Student: How does a small helical protein grip a site where oily side chains lie among exposed backbone groups and a charged arginine? That is the problem posed by this target, the transcription termination/antitermination protein NusG from a Poribacteria bacterium.

Target: MNMDGHWYVVQVYTGHENKVKLNLENMVAREGMQNEILQVKVPLTEVVEVKDSKRKVSSRPSYPGYVLINTLHELGPYVEPQVGQKSWSLIQETTGVMNFLGPNARPTALDEDDVQAMLSMATLEEEQPPTPVIEFDVGDEVKVIDGPFSGFPAEIQGIDMERQRLSLSITIFGRSTPVELGFLEVERL

Starting minibinder: SMSYEEKLRRFRERARRIKREGADFRKLKELLESFEDNYLYAKGFEILYEILGKELHREFREFMAQ

A model of the two together, with the target as the first chain:
């Protein structure tokens, strides 16, 4: 894990960390800022469960409501070089970003010790093989694994890759009902 | 004609009342099934999860499955 550069924390709604990470990464790619905004990380804690005699490995944010951002240059409204001002503005404009963590919501870079502590779970996550990219297709059969619809069979009716949302038709007591869920709330059959 | 949001607001009020009165599953089933629209049915099912909590909602699901 590369610790170089400056690390910042942005506040997001709890549960939206991965969505905001994706939004940030998409904005960086769209604006061609990959050389300045180097990494976006959601530190994760591995959770291992035994369910129905199977080991299930899942992840959850170590710091709910926070996303870490690594930049080449210092961020702020008046920093130099000017790309640090552009990066600051781009991050703030990204959907789902509420504030930078710091006094008066100004970006305050983390100390090296704080970076090490907050990234320890992310480092562990990156040393493990990444979960295979699961391609969803319209018409695929899935099972809901969390929430009020847990255990009901469902069929994918639509996919929003940008928001990581699935439009599902869930059969509840014989009624086919439209429900929108996140990618992590379903399991392929 | 009443909006979906107003229908859901009334559903929530009635469901809360039924829960306070002892959470009679027959009354909750009748209330949920009054939705002819499948979207509203799904939203009502979600609202019951919020109101009843996980364990009581699971019992309600078992009742509905009978």
């Amino acid at each position: 894990m590369n610790m170089d550069g400056h690390w910042y924390v942005v506040q997001v709604y709890t549960g939206h960390e991965n969505k905001v990470k994706l939004n940030l990464e998409n904005m960086v790619a769209r604006e061609g800022m990959q050389n300045e905004i180097l990494q976006v990380k959601v530190p994760l804690t591995e959770v291992v469960e035994v369910k129905d005699s199977k080991r299930k490995v899942s992840s959850r944010p170590s710091y709910p409501g926070y996303v870490l951002i690594n930049t080449l240059h210092e961020l702020g409204p008046y920093v130099e070089p000017q790309v640090g001002q552009k990066s600051w503005s781009l991050i703030q404009e990204t959907t789902g970003v509420m504030n930078f963590l710091g006094p008066n919501a100004r970006p305050t870079a983390l100390d090296e010790d704080d970076v090490q502590a907050m990234l320890s779970m992310a480092t562990l996550e990156e040393e493990q093989p990444p979960t295979p990219v699961i391609e969803f297709d319209v018409g695929d059969e899935v099972k809901v694994i969390d929430g009020p619809f847990s255990g009901f069979p469902a069929e994918i009716q639509g996919i929003d890759m940008e928001r990581q949302r699935l439009s599902l038709s869930i059969t509840i007591f014989g009624r086919s009902t439209p429900v929108e869920l996140g990618f992590l709330e379903v399991e392929r059959l | 004609s009443m909006s979906y949001e107003e229908k859901l607001r009334r559903f929530r009020e009635r469901a809360r009342r039924i829960k306070r009165e002892g959470a009679d599953f027959r009354k909750l089933k009748e209330l949920l099934e009054s939705f002819e629209d499948n979207y509203l049915y799904a939203k009502g099912f979600e609202i019951l999860y919020e109101i009843l909590g996980k364990e009581l909602h699971r019992e309600f699901r078992e009742f509905m499955a009978q």

Tutor: It has to cover nonpolar surface without stranding polar groups away from water. Every structure and outcome here is computed, not measured. Each trial makes swaps in the parent, the best design so far.

Student: What does E33->D + N38->L + F45->Y do to the binder?

Tutor: It ranks worse. D33 gains a salt bridge to target R175, and Y45 reaches target P148. However, L38 cannot make asparagine's hydrogen bonds to target R175 and the S176 backbone, and binder E36 and R61 also lose hydrogen bonds. Those losses may outweigh the gains, but no swap is isolated.

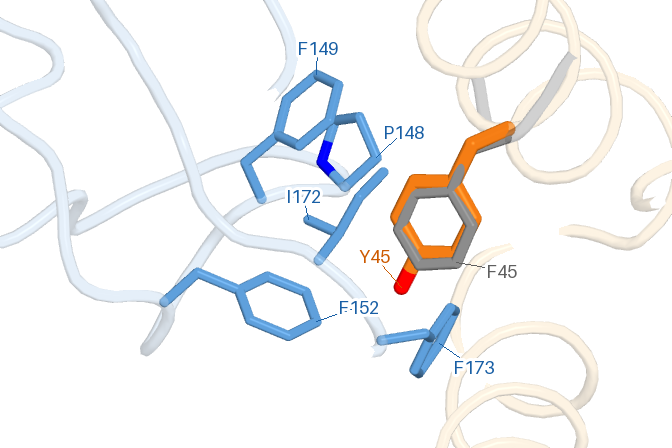
F45->Y, with the old side chain gray, the new one orange, and target P148, F149, F152, I172 and F173 blue. Each close-up shows one of several predicted models, with close polar atoms joined by dashes; the text goes by what most predictions agree on, which may be fewer bonds.

Student: How about A42->L + Y49->I?

Tutor: Predicted affinity falls sharply. In the parent, A42 rests against target T177, and Y49 covers the target's G147-P148 loop. The variant has no reliable placement, so crowding at 42 and loss of the ring at 49 are only possible explanations.

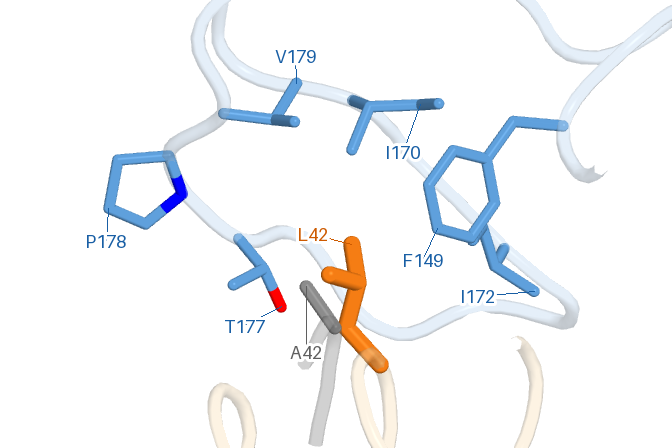
A42->L near target F149, I172, T177 and V179.

Student: And N38->D alone?

Tutor: It ranks about the same, so N38 stays. Aspartate at this spot in helix 3 forms a salt bridge with target R175 but gives up the hydrogen bond to the target's S176 backbone. The trade appears roughly even.

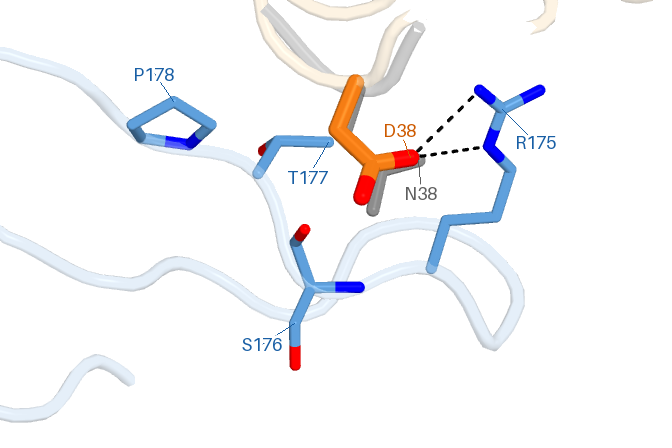
N38->D beside target R175, S176, T177 and P178.

Student: What happens with F35->L + E46->R?

Tutor: The modelled interface holds steady, and neither swap is kept. Binder loop residue 35 bonds to target R175 through its backbone, which leucine also supplies. R46 lies against target F149 as glutamate does, suggesting that this contact depends little on charge.

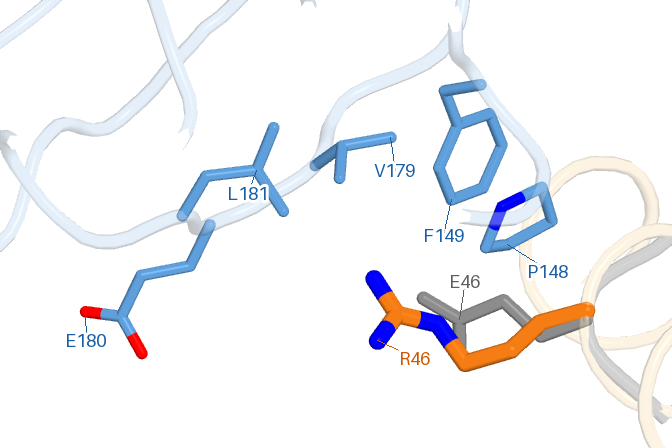
E46->R near target P148, F149 and E180.

Student: What about E33->H + E36->K?

Tutor: Predicted affinity hardly moves, and the parent stands. H33 loses a marginal contact with target R175, while K36 retains the backbone hydrogen bond to it. Neither glutamate's charge seems essential, despite the arginine nearby.

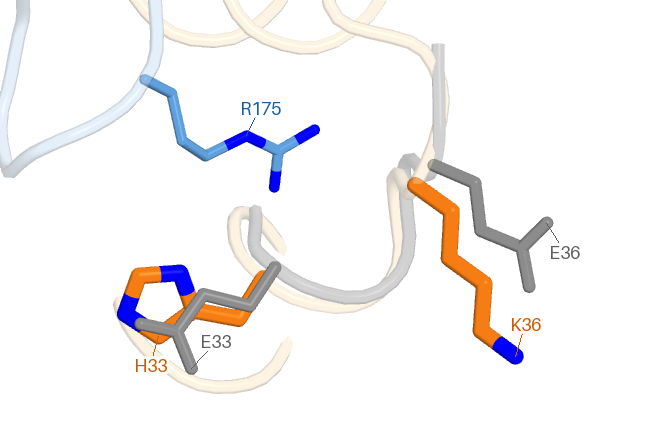
E33->H + E36->K with target R175.

Student: How does Y49->F fare?

Tutor: It performs much like the parent in silico and is not carried forward. Phenylalanine still covers target G147 and P148, so the ring probably does the work, with little help from the hydroxyl.

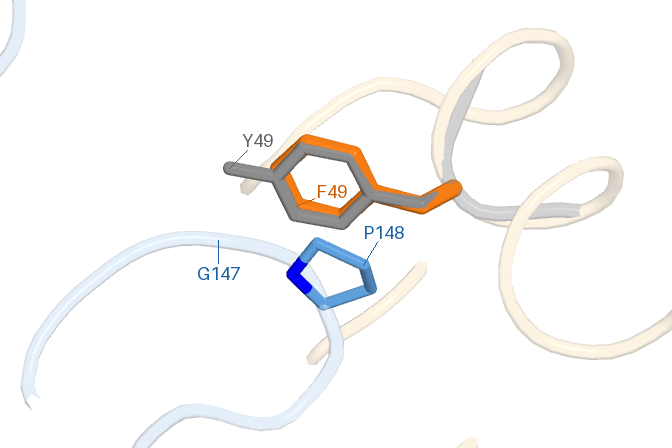
Y49->F at target G147 and P148, with the old binder laid onto the new pose.

Student: And E33->N + Y41->F + Y49->L?

Tutor: The modelled interface deteriorates greatly. N33 still only grazes target R175, and F41 adds target F173, but L49 loses target G147. Binder Y39 and F45 also part from target P178 and I172, respectively. Removing the flat ring at 49 may unsettle helix 3, though the swaps cannot be separated.

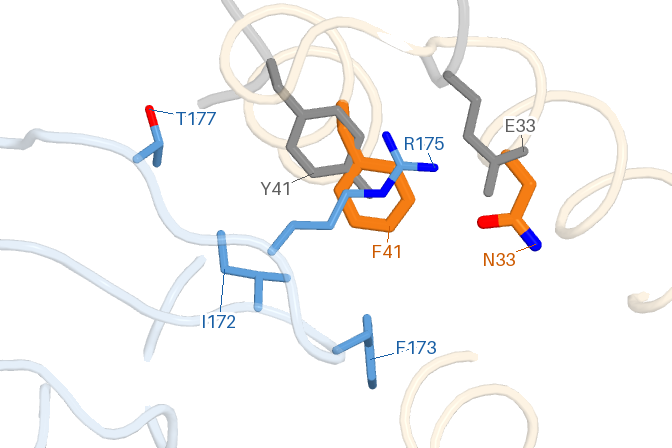
E33->N + Y41->F with target I172, F173, R175 and T177.

Student: What comes of N38->V + Y49->R?

Tutor: It ranks far worse, with no trustworthy bound arrangement to inspect. Valine cannot reproduce N38's side-chain hydrogen bonds, and arginine puts a flexible, charged group where a ring covers target P148. Either could be responsible.

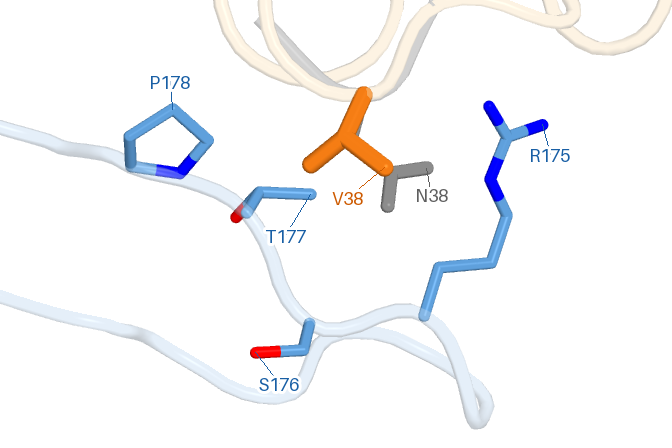
N38->V laid onto the parent's pose, beside target R175, S176, T177 and P178.

Student: What does H57->F do?

Tutor: The modelled interface improves, making this the new parent. Position 57, in helix 4, touches target P148 before and after, and binder F45 now reaches that proline too. A less polar ring plausibly makes a better partner for proline's hydrocarbon face.

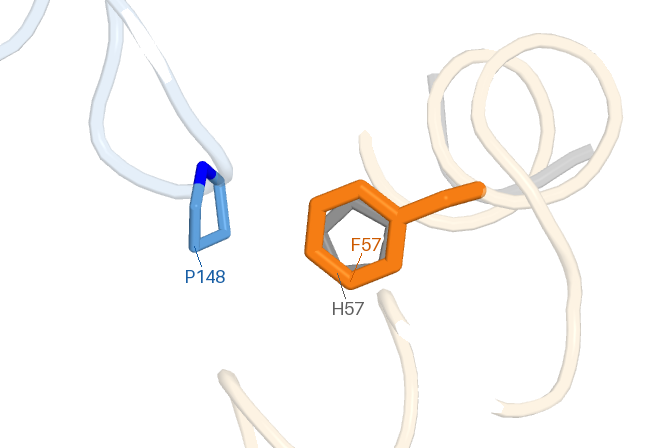
H57->F against target P148.

Student: How about N38->Q + F57->I?

Tutor: That is expected to hurt badly, and no dependable pose emerges. Glutamine keeps the amide but adds a carbon, perhaps overshooting target R175 and S176. Isoleucine removes the aromatic face from target P148. Both explanations remain guesses.

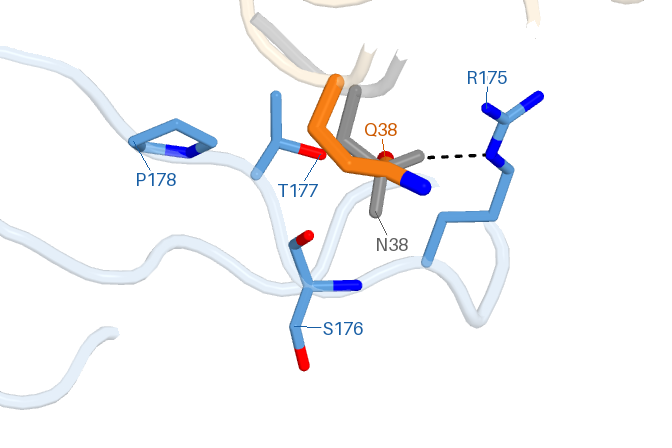
N38->Q near target R175, S176, T177 and P178.

Student: And A42->G + F45->L?

Tutor: Predicted affinity rises, and both swaps enter the parent. G42 only brushes target F149 and T177. L45 keeps target F149 and I172 but lets go of P148, F152 and F173, while binder R61 gains contact with F173 relative to the parent. Contacts mostly shrink, so they do not readily explain the gain. Smaller side chains might let helix 3 sit more comfortably.

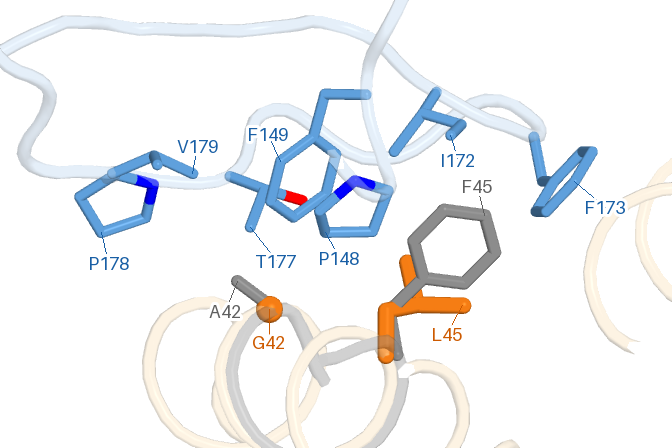
A42->G + F45->L among target P148, F149, I172, F173 and T177.

Student: What happens with F35->Y + R61->S?

Tutor: It underperforms heavily in silico. Y35 preserves the backbone bond to target R175, which points suspicion at 61. Arginine there donates hydrogen bonds to the target backbone at P148 and S150 while lying against F152 and F173. The short serine manages only a faint touch on F173.

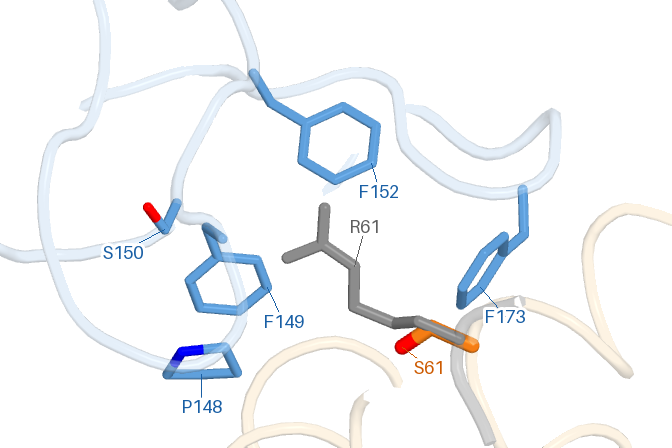
R61->S facing target P148, S150, F152 and F173.

Student: What about S34->T + Y41->F + R58->M?

Tutor: It ranks better, and all three carry forward. T34, like serine, has no persistent target contact. F41 keeps target R175 and adds F173, which binder L45 now meets too. M58 skims target G147 and S150, where arginine makes no lasting contact. Better cover of F173 may contribute, but Y41->F also appears in an earlier losing combination and cannot take sole credit.

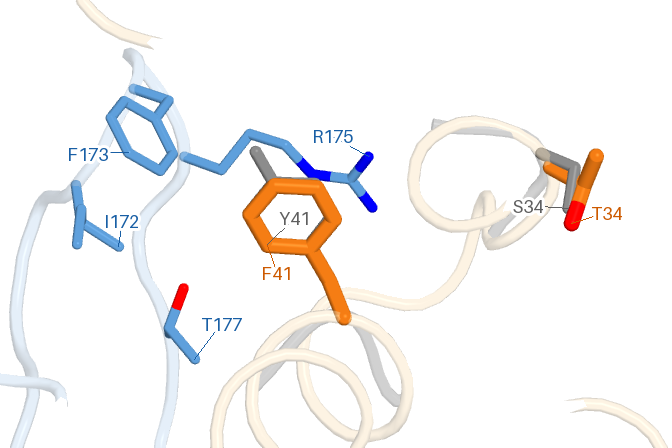
S34->T + Y41->F with target I172, F173, R175 and T177.

Student: How does R61->H fare?

Tutor: Predicted affinity falls steeply. Histidine still touches target F152 and F173, but the hydrogen bonds to the P148 and S150 backbone disappear. This lone swap suggests that arginine's reach and hydrogen-bond donors matter greatly.

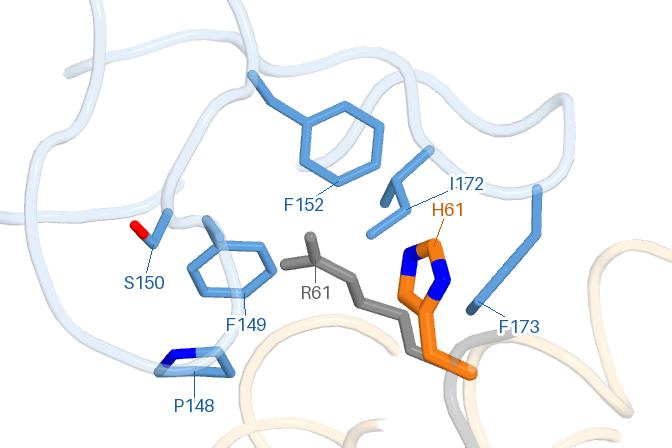
R61->H beside target P148, S150, F152 and F173.

Student: And L45->Y?

Tutor: The modelled interface deteriorates, so leucine stays. Tyrosine keeps leucine's partners and adds packing and a backbone hydrogen bond at target P148, while binder R61 loses target F173. The larger ring may compete with that arginine for room, at a cost that the new bond does not repay.

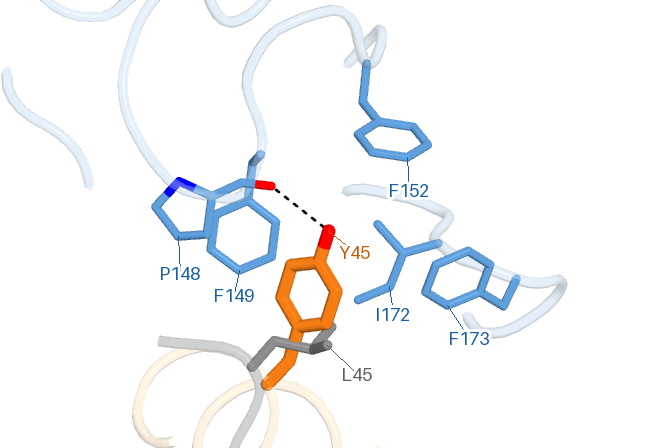
L45->Y among target P148, F149, F152, I172 and F173.

Student: What does R61->F do?

Tutor: It ranks far worse. The ring meets target F152, I172 and F173 but cannot donate hydrogen bonds to the loop backbone, and binder L45 loses target F173. Nonpolar contact apparently cannot replace arginine's polar bonds.

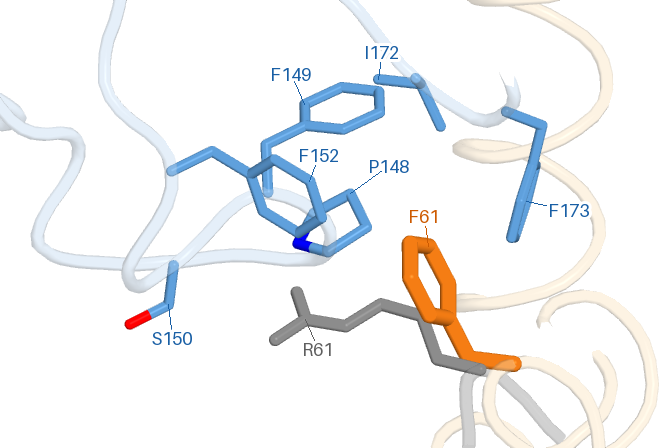
R61->F near target P148, S150, F152, I172 and F173.

Student: Which design is best overall?

Tutor: The one carrying S34->T + Y41->F + A42->G + F45->L + H57->F + R58->M. It ranks far better than the start, and its interface is predicted with confidence.

Its sequence: SMSYEEKLRRFRERARRIKREGADFRKLKELLETFEDNYLFGKGLEILYEILGKELFMEFREFMAQ

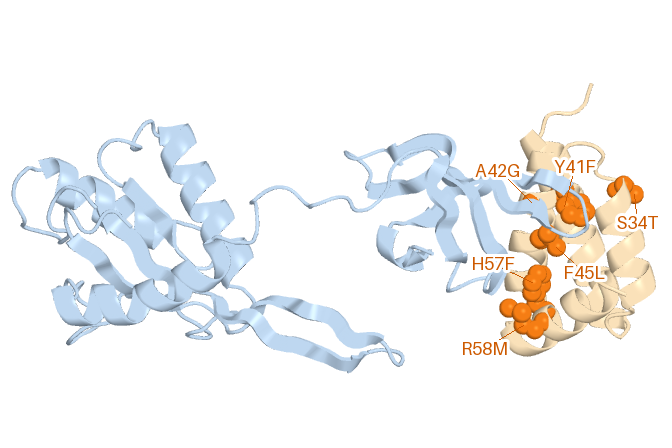
The final complex, with the target pale blue, the binder pale orange, and side chains that differ from the start as orange spheres.

Student: So what does this target want from a binder?

Tutor: The predictions favor polar anchors alongside well-fitted nonpolar packing. The clearest anchor is binder R61, which bonds to the target's P148 and S150 backbone while resting on F152 and F173. Binder 38 seems to suit a short polar side chain, asparagine or aspartate, facing target R175. Binder 35 and 36 hold that same arginine through their backbone and tolerate some change.

For packing, the predictions favor aromatic rings at binder 49 and 57 around target P148, with phenylalanine preferred to histidine at 57. They also favor L45, paired with G42, against target F149 and I172. Binder F41 and M64 help cover target F173 in the best design.

They argue against replacing R61 and against tyrosine at 45. Less certainly, since those swaps come only in combinations, they discourage losing the ring at 49 or 57, adding bulk at 42, and making 38 longer or nonpolar.